The starting design is a nanobody, a single antibody domain, set against a YdhG-like domain-containing protein from Chloroflexota.

Target sequence: MPLHQDSPTVLSVIDGMTKKRRALVMRLREIVLSLGGVEERTLYDHFCREWTPAFYTRGTQLCHVHDFGADLRATMFVGMKTLEPFIMASDGLSLENHRMVAETPAPRNTKELRMPITSMKDVDEFVALVRVKWEFVHRAGV

Starting nanobody: DVQLVESGGGLVQPGGSLRLSCAASESISSIKILAWYRQGPGEQRELVAVIILEEIIYYADSVKGRFTISRDNAKNMVYLLMSNLRPEDTAVYYCNRGPNGPWGQGTQVTVSS

Predicted starting complex, target first:
């Protein structure tokens, strides 16, 4: 539900990006939507005063993407009690991803993983984390 | 198909120490992630510690500073050194390669108050 007015579509926000960033975010979007049971929408970021693509499964935010002009970042929230242990024990992640999760500070028991996206390799690394979060939300008995 | 067998549990006084062992049926040198879990009476199974290769070690907050995970690839062993044990550490302890089964029999640790 929009906060100020009808929110733009994710595709329209992506269309406003530079050519390189459009390609990166479109690839990220394609992979995340392919997981199944994923809803996309835009969120208004009051700090940046801009609409941001965000992806949800079963009401839980998987991730969102900010184009700050100076850089492009993808963000995933990780609760320390349940999701973080699941991520740290998951085999489908690079050592770099495991290290980043372990080292990210968690004020108020939630880690905000912010990954700069400058290449398709960065997209692949980020969506690997999203896939594990999706698995966590969709696991039996969760 | 790697089998992991836990041992070294027992009855210990508060403040005591134990070392748990996890023996693998085949080489663990290619196994990236090895972890200890525990399940207390009436509780859900929870992660205790993870060792990722020989580079990243992660501990649950409840055991940080008291427990040490290690692996010995040459002996195909994973260890959990537990120090300053408390009654709330009473649980069946399991060794596994990830958050999903299959689970072994585990080894019982009982800390008497």

Every structure and outcome described here is a computed prediction, and none comes from a binding experiment. Residues are numbered sequentially along each chain, not by an antibody numbering scheme.

The nanobody sits against helical parts of the target and a loop between them. From CDR1, K32 hydrogen-bonds to the backbone of target L93, and I33 rests on target A89, S90 and D91. In CDR2, V50 covers target M88 and A89, while Y58 lies against target E84 and M88. Nanobody I52, L53 and I56 share the patch formed by target L95, H98 and R99, and nanobody E55 makes a salt bridge with that arginine. Framework residue L47 meets target P85, and P99 in CDR3 meets target F86 and A89. Each step alters the parent sequence, meaning the best design so far, and is compared with it.

What does I33Y do in CDR1?

The variant is predicted to bind far more weakly, so isoleucine stays. I33 lies against target A89, S90 and D91. The tyrosine keeps A89 and D91, gives up S90, reaches target H98 and hydrogen-bonds to the backbone of target M88. Elsewhere, nanobody L47 picks up M88, while nanobody P99 loses target F86. These shifts suggest that the large ring changes how the nanobody is seated, at a cost the new hydrogen bond does not repay.

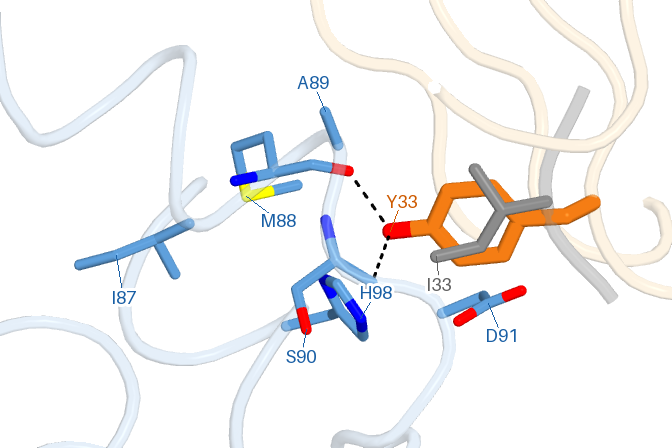
The I33Y substitution is shown near target M88, A89, S90, D91 and H98, with the old side chain in gray, the new one in orange and target residues in blue. Only one of the repeated predictions is pictured each time, with dashes for its possible hydrogen bonds; only those that persist from model to model count as bonds in the text.

How does the design respond to I56F in CDR2?

It ranks higher, and F56 enters the parent sequence. The isoleucine touches target L95, H98 and R99, whereas the phenylalanine touches M88, H98, R99 and A102. Nanobody I52 now reaches L95, and nanobody Y58 gains a hydrogen bond to target E84, although the salt bridge from nanobody E55 to target R99 disappears. A broad ring can lie against methionine, alanine and the flat faces of histidine and arginine, so better coverage of this helical surface probably outweighs the lost charge pair.

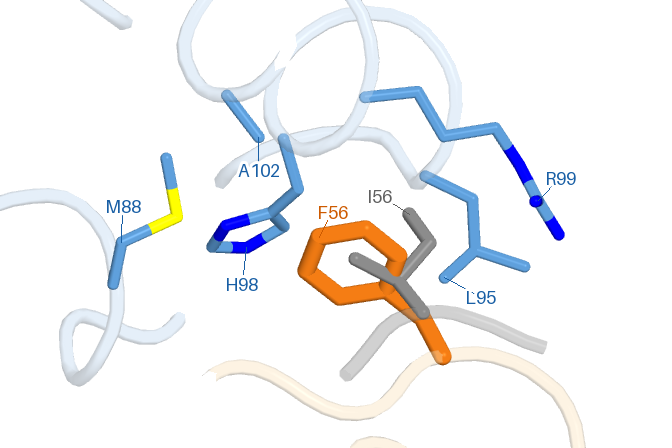
Position 56 is drawn for I56F, beside target M88, L95, H98, R99 and A102.

What happens when L53G in CDR2 is combined with N100K in CDR3?

The pair is predicted to strengthen binding, and both substitutions are carried forward. By this stage L53 has no lasting contact with the target, and the glycine has none either. N100 only grazes target F86, while the lysine grazes both F86 and E135. Target L95 also passes from nanobody I52 to F56. Glycine may let CDR2 settle differently, and lysine may feel some attraction to the acidic E135, but the contacts explain little and neither substitution can be credited alone.

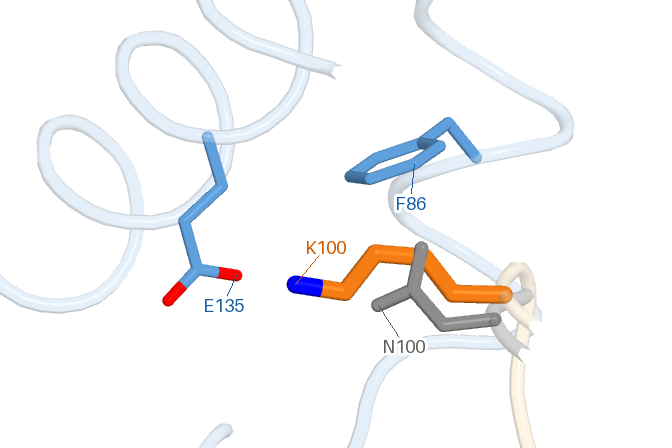
This view shows N100K with target F86 and E135.

Where does Y58Q in CDR2 leave the design?

It ranks far lower, and the parent sequence keeps its tyrosine. Y58 hydrogen-bonds to target E84 and lies against E84, M88 and A102. With glutamine the complex cannot be placed reliably, so there are no new contacts to interpret. Glutamine can form hydrogen bonds, but it is shorter and lacks a ring, and it plausibly cannot reproduce the tyrosine's combination of reach and surface.

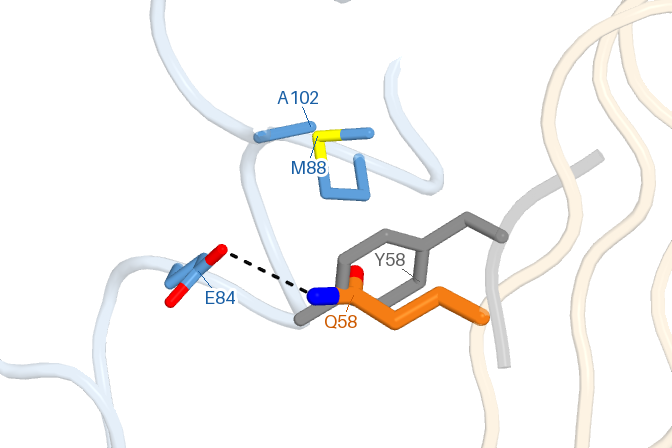
The site of Y58Q appears with target E84, M88 and A102.

What is the effect of V50I, also in CDR2?

The predicted effect is strongly negative, and valine is retained. Both side chains touch target M88 and A89, so the contacts do not account for the drop. Isoleucine is larger by just one carbon, and one possibility is that the space against this helix is already filled.

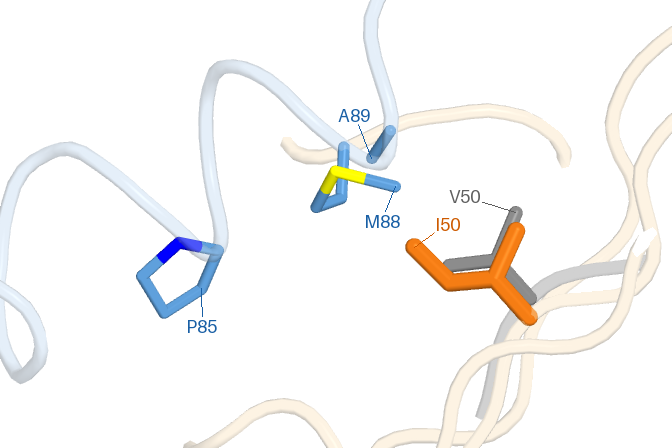
The V50I substitution is pictured next to target P85, M88 and A89.

How does K32H in CDR1 compare with the parent sequence?

It is inferior by the score and is dropped. In the parent sequence, K32 forms a salt bridge with target D91 and a hydrogen bond to the backbone of target L93. Histidine holds no persistent contact, and nanobody F56 also loses target A102. Being shorter and mostly uncharged at neutral pH, histidine is probably a poor stand-in for an amine that reaches both an acidic side chain and the backbone of this loop.

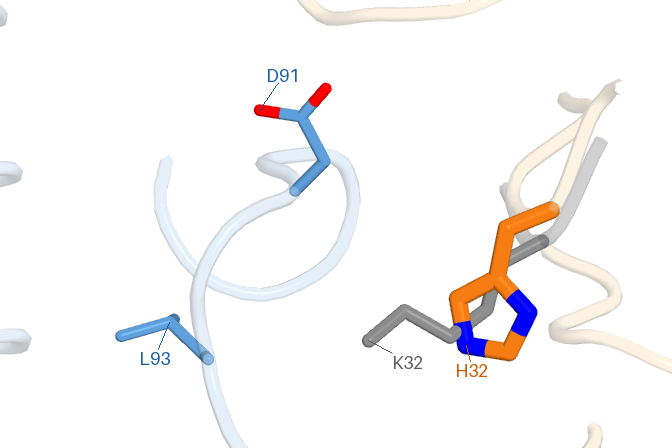
Target D91 and L93 are drawn alongside K32H.

What follows from P99S in CDR3?

This substitution is predicted to weaken binding, so proline remains. Nanobody P99 rests against target F86 and A89, while serine keeps only A89. Nanobody F56 also loses touch with target M88. The small polar side chain seems to leave F86 uncovered without offering anything in exchange.

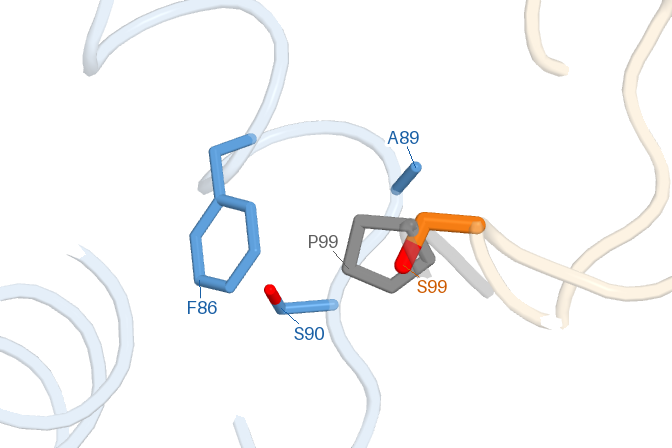
A close-up shows P99S beside target F86, A89 and S90.

And what about P99N at the same position?

The ranking is essentially unchanged, and the parent sequence stays as it is. Like proline, asparagine touches target F86 and A89. It adds hydrogen bonds to the F86 backbone and to target S90, as well as a main-chain hydrogen bond with A89. Meanwhile nanobody V50 loses A89, and F56 loses target M88. The polar gains may offset the lost packing, which would explain why asparagine holds level where serine does not. Extra hydrogen bonds need not bring a net gain, since the groups involved must first give up their bonds to water.

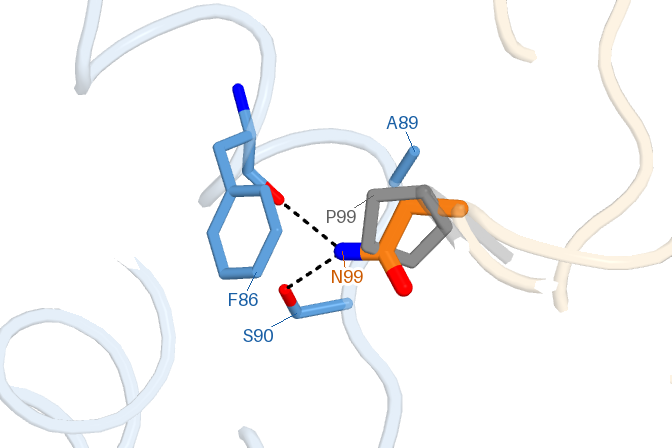
The P99N substitution is seen with target F86, A89 and S90.

How do F56V in CDR2 and P99K in CDR3 fare together?

The variant is predicted to bind much more weakly, and neither substitution is kept. F56 spans target M88, L95, H98, R99 and A102, but valine makes no stable contact. The lysine touches target F86 without the proline's hold on A89. Nanobody L47 gains A89, I52 regains L95, and E55 recovers its salt bridge with target R99. Against that, nanobody I33 loses S90, V50 loses A89, and Y58 loses its hydrogen bond to E84. Removing the ring is a likely contributor, though this step cannot separate it from the lysine.

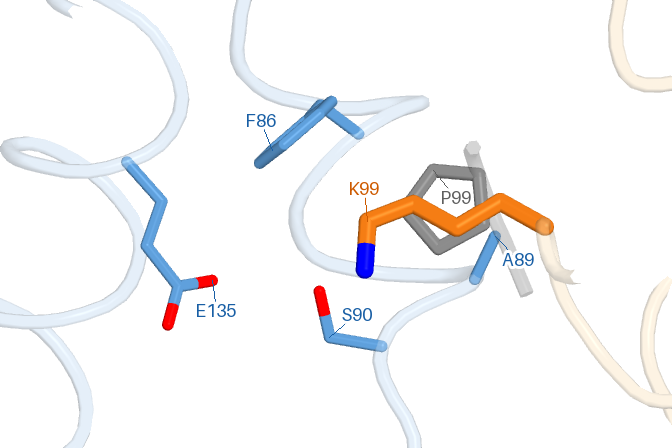
Here P99K is displayed with target F86, A89, S90 and E135.

What comes of pairing E55S in CDR2 with P99N?

The pair ranks about level with the parent sequence and is not adopted. E55 only brushes target L95, and serine has no regular partner. Asparagine again keeps the proline's contacts with target F86 and A89 and hydrogen-bonds to F86, A89 and S90. Nanobody V50 loses A89, and F56 loses target A102. Because P99N alone is also neutral, the glutamate at position 55 appears to contribute little in this background.

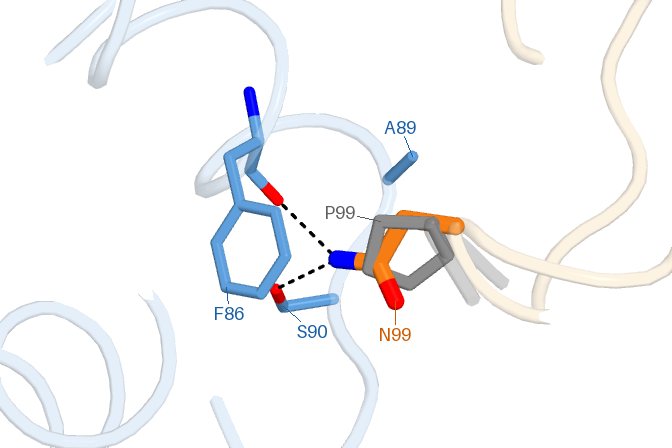
From the step that includes E55S, P99N is shown against target F86, A89 and S90.

What if F56N is made along with P99R?

This combination is far inferior by the score and is discarded. In place of the phenylalanine's broad coverage, asparagine offers only a hydrogen bond to target R99. The nanobody's new arginine keeps the proline's contacts with target F86 and A89, hydrogen-bonds to the F86 backbone and to S90, and forms a salt bridge with target E135. However, nanobody V50 loses A89, and Y58 loses both A102 and its hydrogen bond to E84. The polar gains apparently cannot make up for the disruption around CDR2, although the arginine's own effect is unknown.

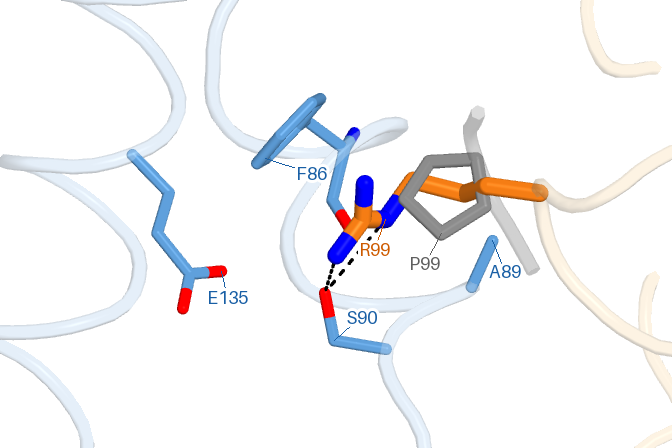
The P99R substitution is drawn among target F86, A89, S90 and E135.

How does V50L play out?

The design ranks much lower, so V50 stays. Leucine touches target M88 and A89 just as valine does, but nanobody I33 loses target A89 and S90. With both isoleucine and leucine faring badly, the likeliest reading is that position 50 has no room for a larger side chain, even one of similar chemistry.

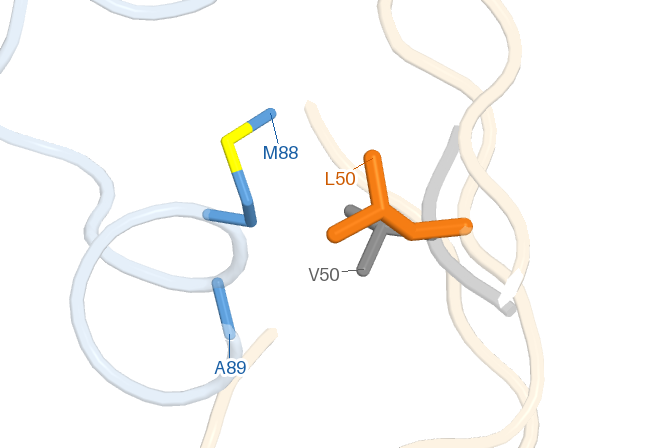
Target M88 and A89 are pictured with V50L.

What is the result of K32T in CDR1 together with P99E in CDR3?

The pair is predicted to weaken binding sharply and is set aside. Threonine loses the lysine's salt bridge to target D91 and its hydrogen bond to the L93 backbone. Glutamate loses the proline's contacts with target F86 and A89, and neither new residue finds a consistent partner. Nanobody K100 takes up a salt bridge with D91, while V50 loses A89. The loss at position 32 echoes K32H, and a negative charge may be unwelcome near target D91 and E135, but the two effects cannot be told apart.

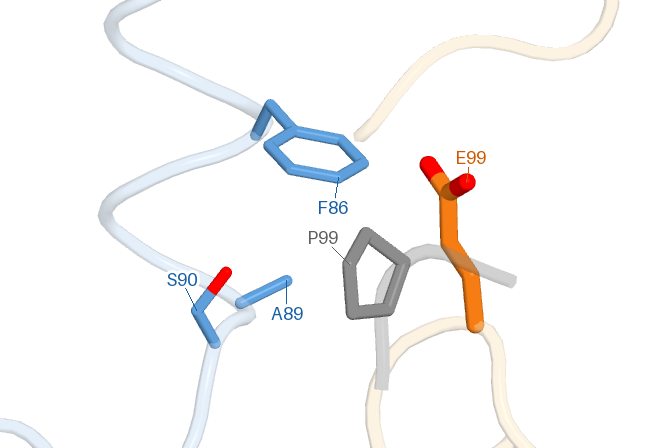
This close-up places P99E beside target F86, A89 and S90.

What does Y58F change?

The predicted effect is large and negative, and tyrosine is kept. Phenylalanine still lies against target E84 and M88, but the hydrogen bond to E84 and the contact with A102 are gone. Since the two residues differ only by a hydroxyl, that group probably anchors the ring. Taken with Y58Q, this suggests that the position needs both the ring and its polar tip.

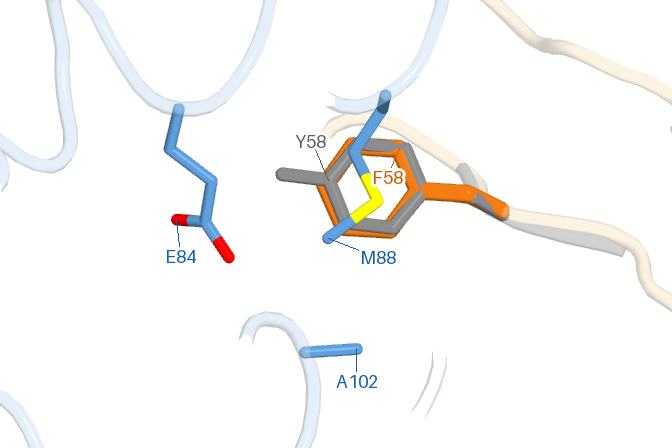
The Y58F substitution is shown with target E84, M88 and A102.

How do I33V in CDR1 and I57T in CDR2 affect the design?

Predicted binding is about the same, and the parent sequence stands. Valine keeps target A89 but lets go of S90 and D91, and nanobody F56 loses target A102. Neither isoleucine nor threonine at position 57 holds a contact with the target. Unless the two substitutions offset each other, position 33 seems to tolerate a smaller side chain much better than a bulky tyrosine.

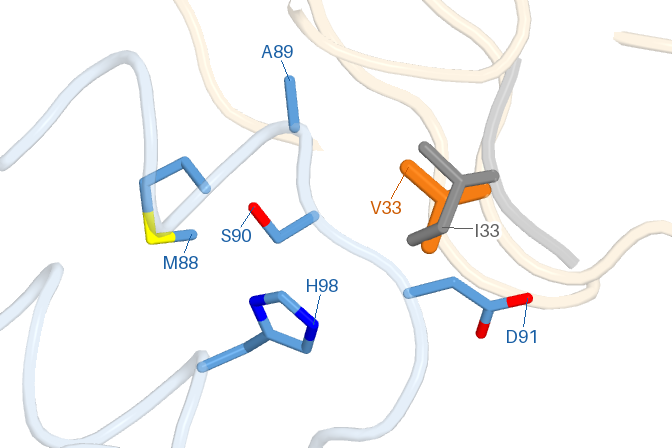
Position 33 is drawn for I33V, near target M88, A89, S90, D91 and H98.

The best design overall carries L53G, I56F and N100K. It ranks far higher than the starting design, and its interface is modelled with confidence.

Final nanobody: DVQLVESGGGLVQPGGSLRLSCAASESISSIKILAWYRQGPGEQRELVAVIIGEEFIYYADSVKGRFTISRDNAKNMVYLLMSNLRPEDTAVYYCNRGPKGPWGQGTQVTVSS

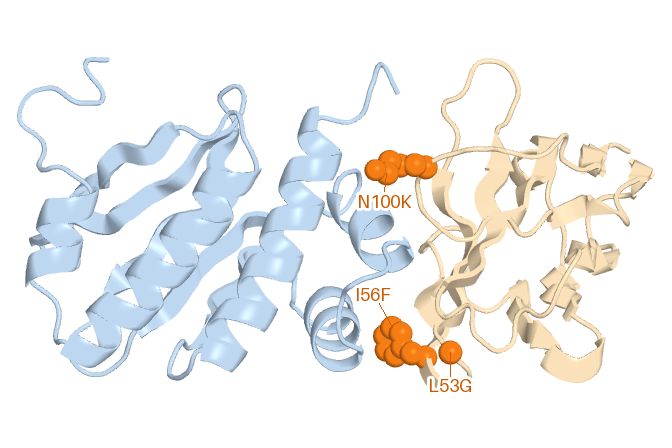
The whole final complex is shown with the target in pale blue, the nanobody in pale orange and the side chains that differ from the start as orange spheres.

What does this target want from a binder?

The predictions favor an interface built around CDR2. At nanobody position 56 they favor a phenylalanine ring spread across target M88, L95, H98, R99 and A102. At position 58 they favor tyrosine, with its ring on target M88 and its hydroxyl available to E84. Position 50 suits a compact valine against target M88 and A89, and nanobody L47 and I52 add contacts with target P85 and H98, though neither was varied.

Along the target's loop, the predictions favor lysine at nanobody position 32, reaching D91 and the L93 backbone, and a modest aliphatic side chain at position 33. Nanobody position 99 does best when it covers target F86 and A89, as proline and asparagine both do. G53 and K100 are favored as a pair, while positions 55 and 57 appear more forgiving.

The predictions argue against extra bulk at positions 33 and 50, shortening the lysine at 32, serine at 99, and removing the ring or hydroxyl at 58. Designs that put a small residue at 56 also fare poorly, though each carries a second substitution. Across these steps, new hydrogen bonds and salt bridges do not rescue a design that gives up its close fit against the target's helices.